Biochemist: A histidine sits among the largely hydrophobic strand residues of this site on a nuclear transport factor 2 family protein. Against it we have a 68-residue helical minibinder.

The target is: MTLHQIAGALVAHCRAGTEAEALDSLYAPDAVSVEMAEIPGLARKTRGLDGIRAKHAWWAANFTVHASAVEGPFLHQPDRFAVIFDVDATHRESGRREAMREVALYTLREGRIIREEFFGIPPGAGSGGA

The starting binder is: MSRRRPLSAEELEDLIELVRDYAERGPIRVFIRFLRRWREAGMLEAAEELARAIFGDEAFERLKRELE

Here is the predicted structure of the unmutated complex.
Amino acid sequence: MTLHQIAGALVAHCRAGTEAEALDSLYAPDAVSVEMAEIPGLARKTRGLDGIRAKHAWWAANFTVHASAVEGPFLHQPDRFAVIFDVDATHRESGRREAMREVALYTLREGRIIREEFFGIPPGAGSGGA
Amino acid sequence: MSRRRPLSAEELEDLIELVRDYAERGPIRVFIRFLRRWREAGMLEAAEELARAIFGDEAFERLKRELE
């Protein structure tokens, strides 16, 4: 798949809530997920799809999403793209509701995502949808 | 005691503008804008780290040399 195709597919899955399918179809098995800052309960670096799936499960278990939006993709030729996520969510245990915004940067190799990096201001939320 | 910190709201907005502008205008103008803003805020090291993530090391070093 080309950069444009993968970036478009990633955004489409995020908008549809089918991120699990994106992990299966668009990611390399040894892809790395990196958070900008330490987040309680999450490793800053996670290697492999099983670890990334666990991050998605952690998010779903701990947050109620009220609204979300995805802006992009922003193609950074030849092998990267960015997406901007907006998420309005409540952390279930604390009851704290926050509007969260983050930038995700994806790096490709051989037609697959090998790295995702998240940059934002999340008290307890790092990856708002991917 | 971590040295690492989350981005401020201002830093996140700068990053958002950077990723949009890069897609449209290419790296040189975006790089200059990014460095200028973060230098004024006293955060040049953090700006260079993020610029390497966005541009890649080779492109970043070339741009940095051309600006000096």

Structural biologist: That is target His76, contacted by binder Val19 and Tyr22 in helix 1. All structures and binding outcomes here are predictions, with no measured affinities behind them. Each variant is compared with its parent, the best design so far.

Biochemist: What does V19L do?

Structural biologist: It is predicted to impair binding. Binder Val19 fits against target His76, Ala82 and Val103, with a backbone hydrogen bond to His76. The leucine variant has no reliable pose, so crowding by the longer side chain is only an inference.

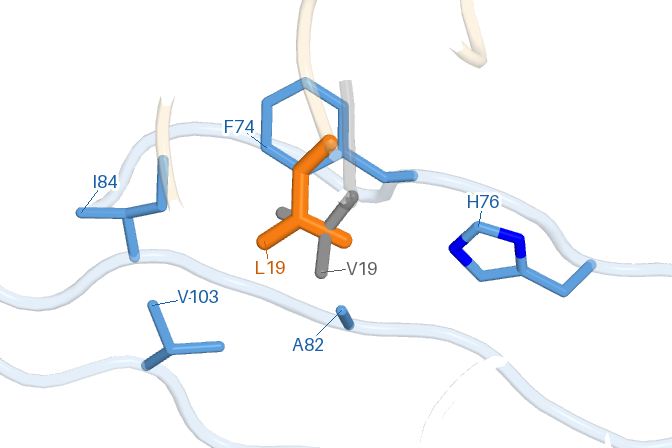
V19L, with the old side chain gray, the new one orange, and target residues including His76, Ala82 and Val103 blue. In every panel, a dashed line is a polar contact in that particular model; the text goes by what most predictions agree on, which may be fewer bonds.

Biochemist: And I54V, in helix 3?

Structural biologist: It scores above the parent and is carried forward. Both residues touch target Leu105 and make a backbone hydrogen bond to target Arg80. The smaller valine may fit more easily, though the unchanged contacts don't establish that.

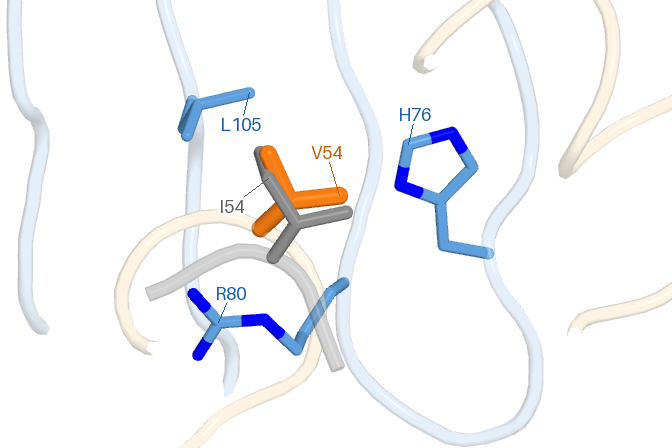
I54V beside target His76, Arg80 and Leu105.

Biochemist: What about M1N, at the amino terminus?

Structural biologist: It is predicted to destabilize the complex. Neither residue holds a steady contact with the target. Elsewhere, binder Arg4 settles against target Arg44 and binder Val54 loses its hydrogen bond to target Arg80, which might account for the cost.

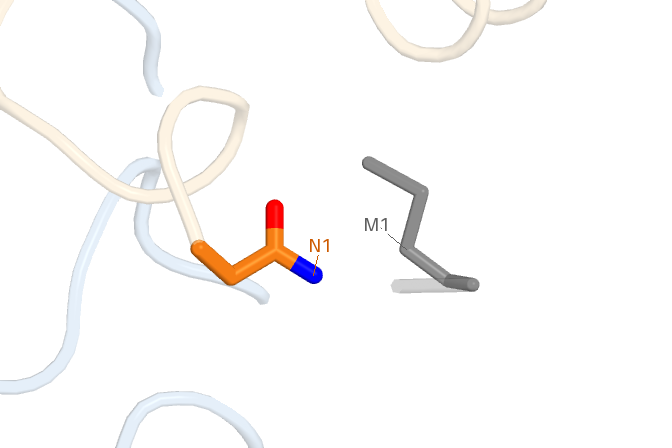
M1N, with the old binder laid onto the new pose and no target residue close enough to draw.

Biochemist: How does A47G fare?

Structural biologist: It is predicted to improve binding greatly, so the parent now carries Gly47 and Val54. This helix 3 position has no lasting target contact before or after. Losing a methyl group could let the helices settle differently, but the contacts offer no explanation.

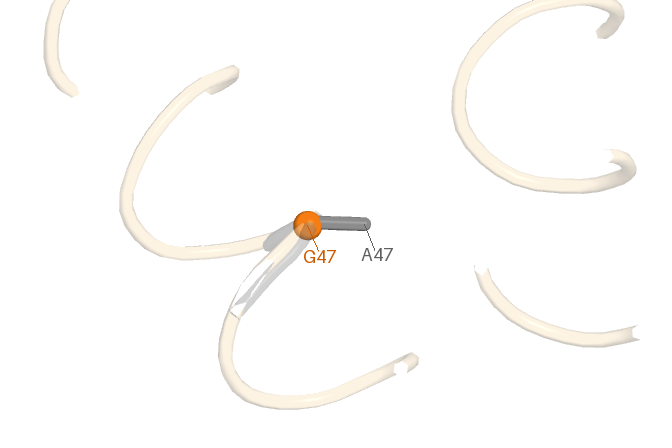
A47G, with no target residue within drawing range.

Biochemist: What happens with P6R?

Structural biologist: It scores far below the parent. Binder Pro6, in the opening loop, rests on target Pro122, whereas the arginine variant cannot be placed with confidence. A flexible, charged residue may sacrifice both the ring contact and the loop's stiffness.

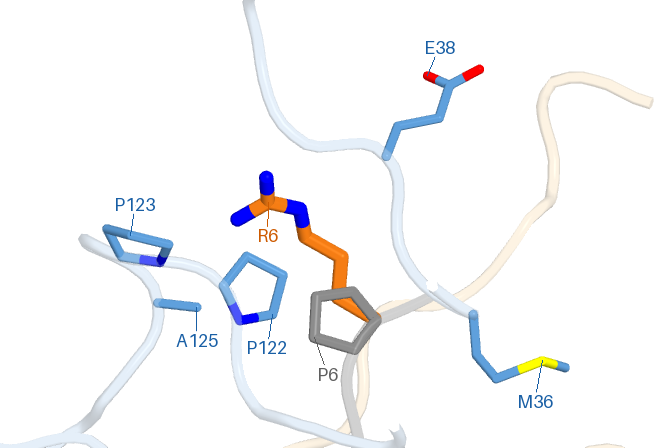
P6R near target Met36, Glu38 and Pro122.

Biochemist: And I32R, in helix 2?

Structural biologist: It scores about level with the parent and is not kept. Neither side chain engages the target steadily, which may be why a charge is tolerated.

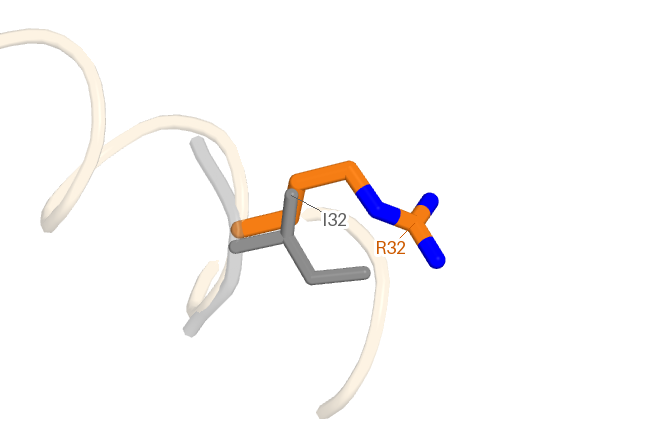
I32R, with no target residue near enough to show.

Biochemist: What does Y22W do?

Structural biologist: It is predicted to destabilize the complex severely. Tryptophan lies against target His76 as tyrosine does, but binder Ala53 leaves target Phe119, and binder Val54 loses its hydrogen bond to target Arg80. The larger ring may shift how helix 3 sits.

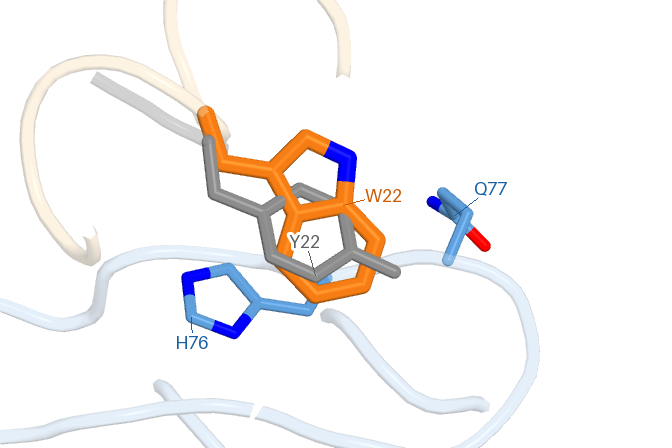
Y22W beside target His76 and Gln77.

Biochemist: How about L15I, in helix 1?

Structural biologist: That variant falls far below the parent in the predictions. Both isomers contact target Val103 and Phe119. Binder Leu7 gains contact with Phe119, while binder Val54 parts from target Leu105. Branching nearer the backbone perhaps disturbs the fit across this hydrophobic patch.

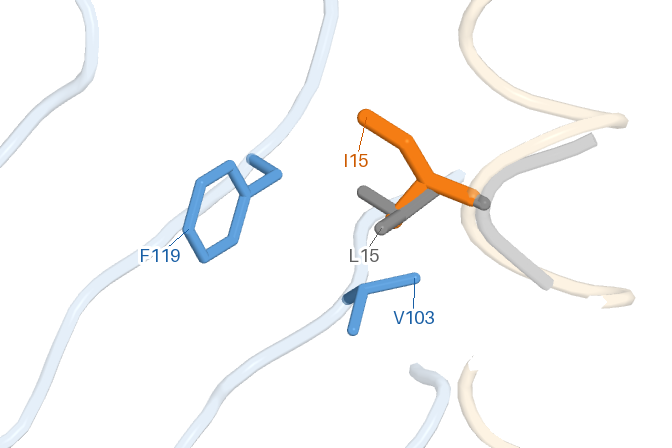
L15I with target Val103 and Phe119.

Biochemist: And R20F?

Structural biologist: It is predicted to impair binding sharply. Binder Arg20, in helix 1, forms a salt bridge with target Glu71 and lies along target Phe74 and Ile84, despite the nearby positive charge of target Arg101. The variant yields no dependable pose, plausibly because phenylalanine cannot pair with the glutamate.

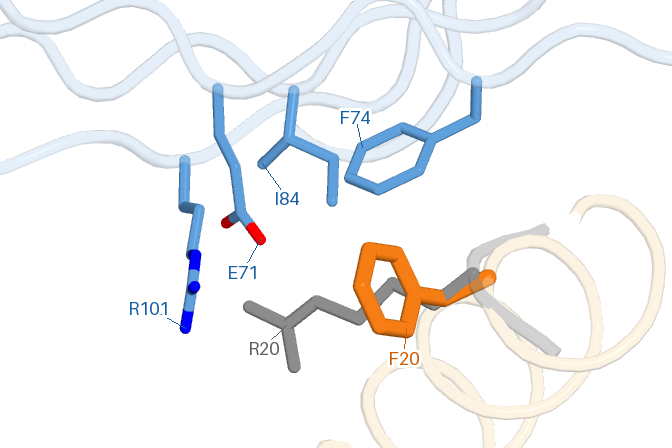
R20F, laid onto the parent's pose, with target Glu71, Phe74, Ile84 and Arg101.

Biochemist: What comes of G56R?

Structural biologist: It scores far below the parent. Binder Gly56, in the loop after helix 3, only grazes target Arg80, and with arginine the binder's placement is uncertain. Charge repulsion or the loss of glycine's backbone freedom could be responsible.

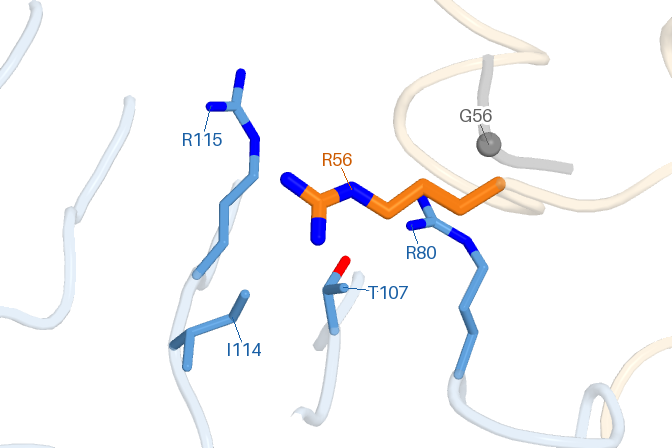
G56R, overlaid on the parent's pose, near target Arg80, Ile114 and Arg115.

Biochemist: What about Y22F, L35G and V54I together?

Structural biologist: They are predicted to destabilize the complex greatly, and no trustworthy pose emerges. The binder loses the hydroxyl of the ring facing target His76 and regains isoleucine where valine meets target Arg80 and Leu105. Binder Leu35 has no steady target contact, but glycine could loosen helix 2. The effects cannot be separated.

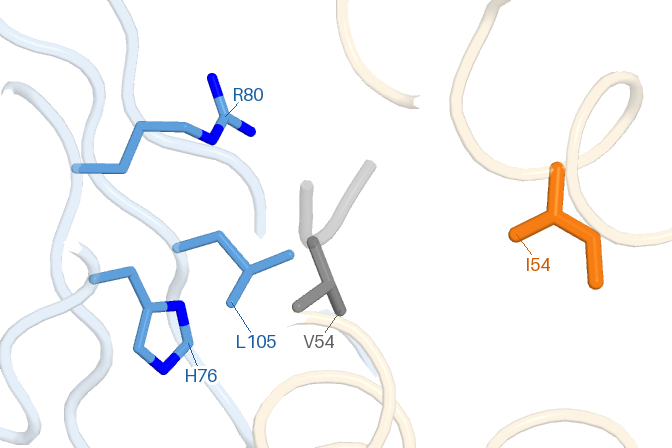
V54I, laid onto the parent's pose, with target His76, Arg80 and Leu105.

Biochemist: And F55W, in helix 3?

Structural biologist: It is predicted to impair binding greatly. Either ring just brushes target Arg80, so the contacts don't explain it. Tryptophan may be too bulky for the binder's own packing.

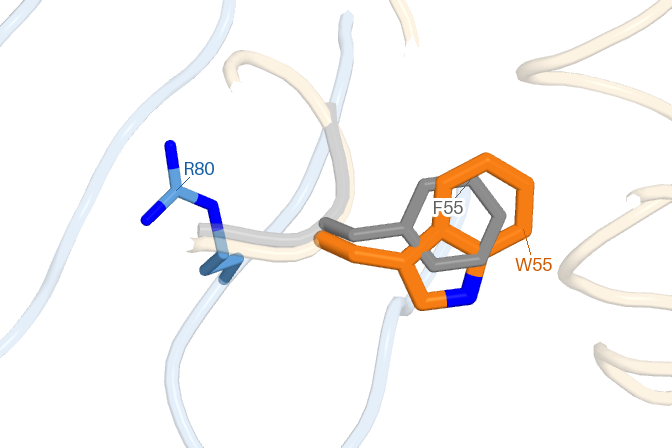
F55W near target Arg80.

Biochemist: How do R4Q, L7A and A23F fare together?

Structural biologist: The variant scores far below the parent. In the parent, binder loop residues Arg4 and Leu7 meet target Phe119 and Met36 respectively, and binder Ala23 sits against target Phe74. The variant has no convincing pose. Weaker loop packing or crowding at position 23 could contribute, but neither is isolated.

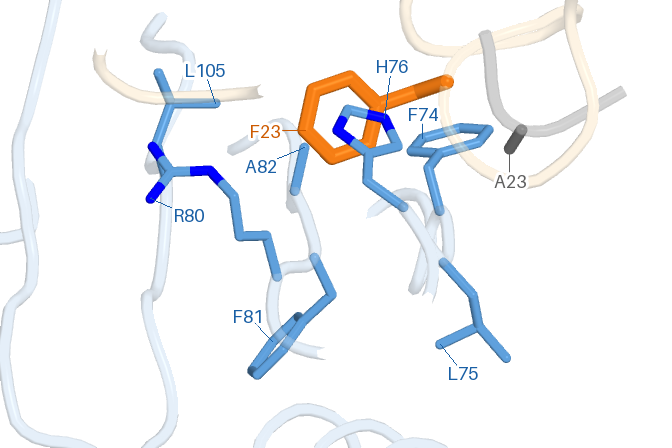
A23F, overlaid on the parent's pose, with target residues including Phe74, His76 and Ala82.

Biochemist: What about R3E, Y22L and D57P?

Structural biologist: Together they are predicted to destabilize the complex strongly. Binder position 3 still lacks a steady contact, Leu22 keeps the contact with target His76, and Pro57 newly skims target Arg80. Binder Ala53 loses target Phe119, as with Y22W, though here no single substitution can be blamed.

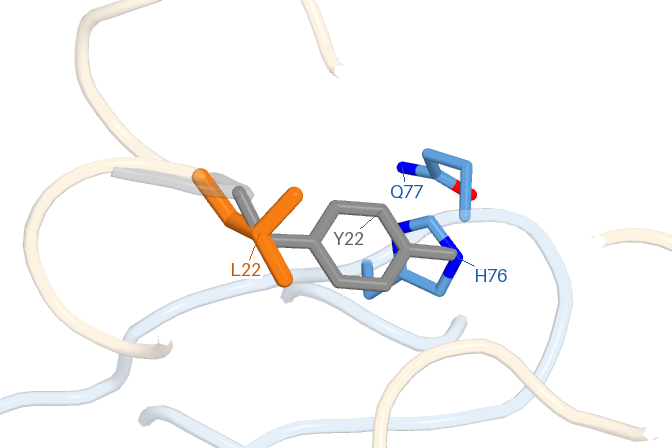
Y22L beside target His76 and Gln77.

Biochemist: And R4N, R5A and L50R?

Structural biologist: That combination scores far below the parent. Binder Arg4 and Leu50 both lean on target Phe119 beforehand, and binder Arg5 lightly touches target Met36. Afterward the pose is unresolved. Putting a charge into hydrophobic packing at position 50 may be costly, but the loop substitutions could matter too.

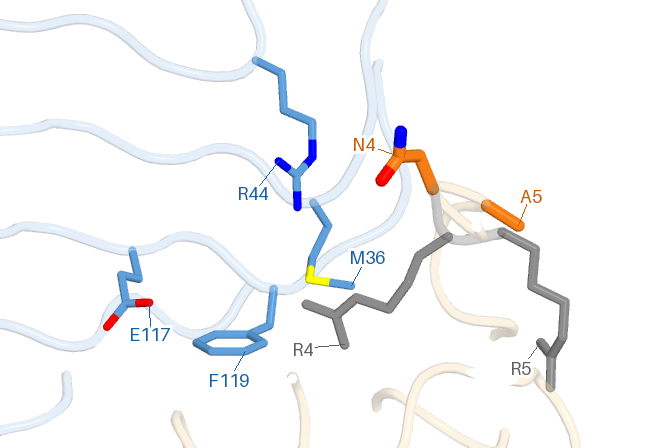
R4N and R5A with target Met36, Arg44, Glu117 and Phe119.

Biochemist: What do I32R, L35I and W38Y do?

Structural biologist: They are predicted to stabilize the complex, and all three are kept. None of these helix 2 positions contacts the target steadily, before or after. Binder Leu50 loses target Phe119 and binder Val54 loses target Leu105, so the contacts leave the gain unexplained. I32R alone is about neutral, which suggests a role for the other substitutions or for the combination.

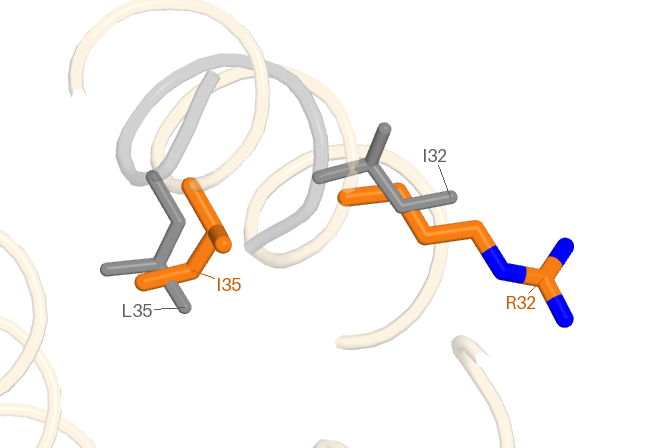
I32R and L35I, with no target residue close enough to draw.

Biochemist: Which design is best overall?

Structural biologist: That one, which scores far above the start and has a confidently predicted interface. It carries I32R, L35I, W38Y, A47G and I54V.

Its sequence is: MSRRRPLSAEELEDLIELVRDYAERGPIRVFRRFIRRYREAGMLEAGEELARAVFGDEAFERLKRELE

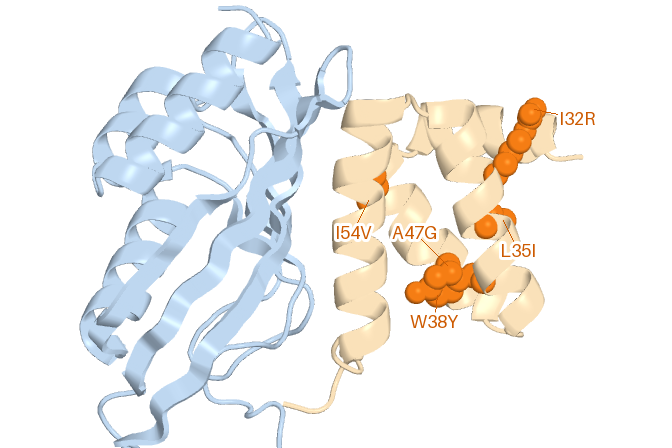
The whole final complex, with the target pale blue, the binder pale orange, and side chains that differ from the start as orange spheres.

Biochemist: So what does this target want from a binder?

Structural biologist: The predictions favor a helix that lays closely fitted hydrophobic side chains across the target's strands. That means binder Leu15 on target Val103 and Phe119, Ile16 on target Ile84, Arg101 and Val103, Val19 and Tyr22 at target His76, and Ala23 on target Phe74. Salt bridges join binder Arg20 to target Glu71 and binder Glu13 to target Arg101.

In helix 3, binder Ala53 and Val54 make backbone hydrogen bonds to target Arg80, with valine preferred to isoleucine. In the opening loop, binder Pro6 and Leu7 cover target Pro122 and Phe119.

The predictions disfavor leucine at binder position 19, isoleucine at 15, tryptophan at 22 or 55, phenylalanine at 20, and arginine at 6 or 56. They favor preserving the contact face of helix 1 while adjusting positions away from the target, as with Gly47 and the combined helix 2 substitutions.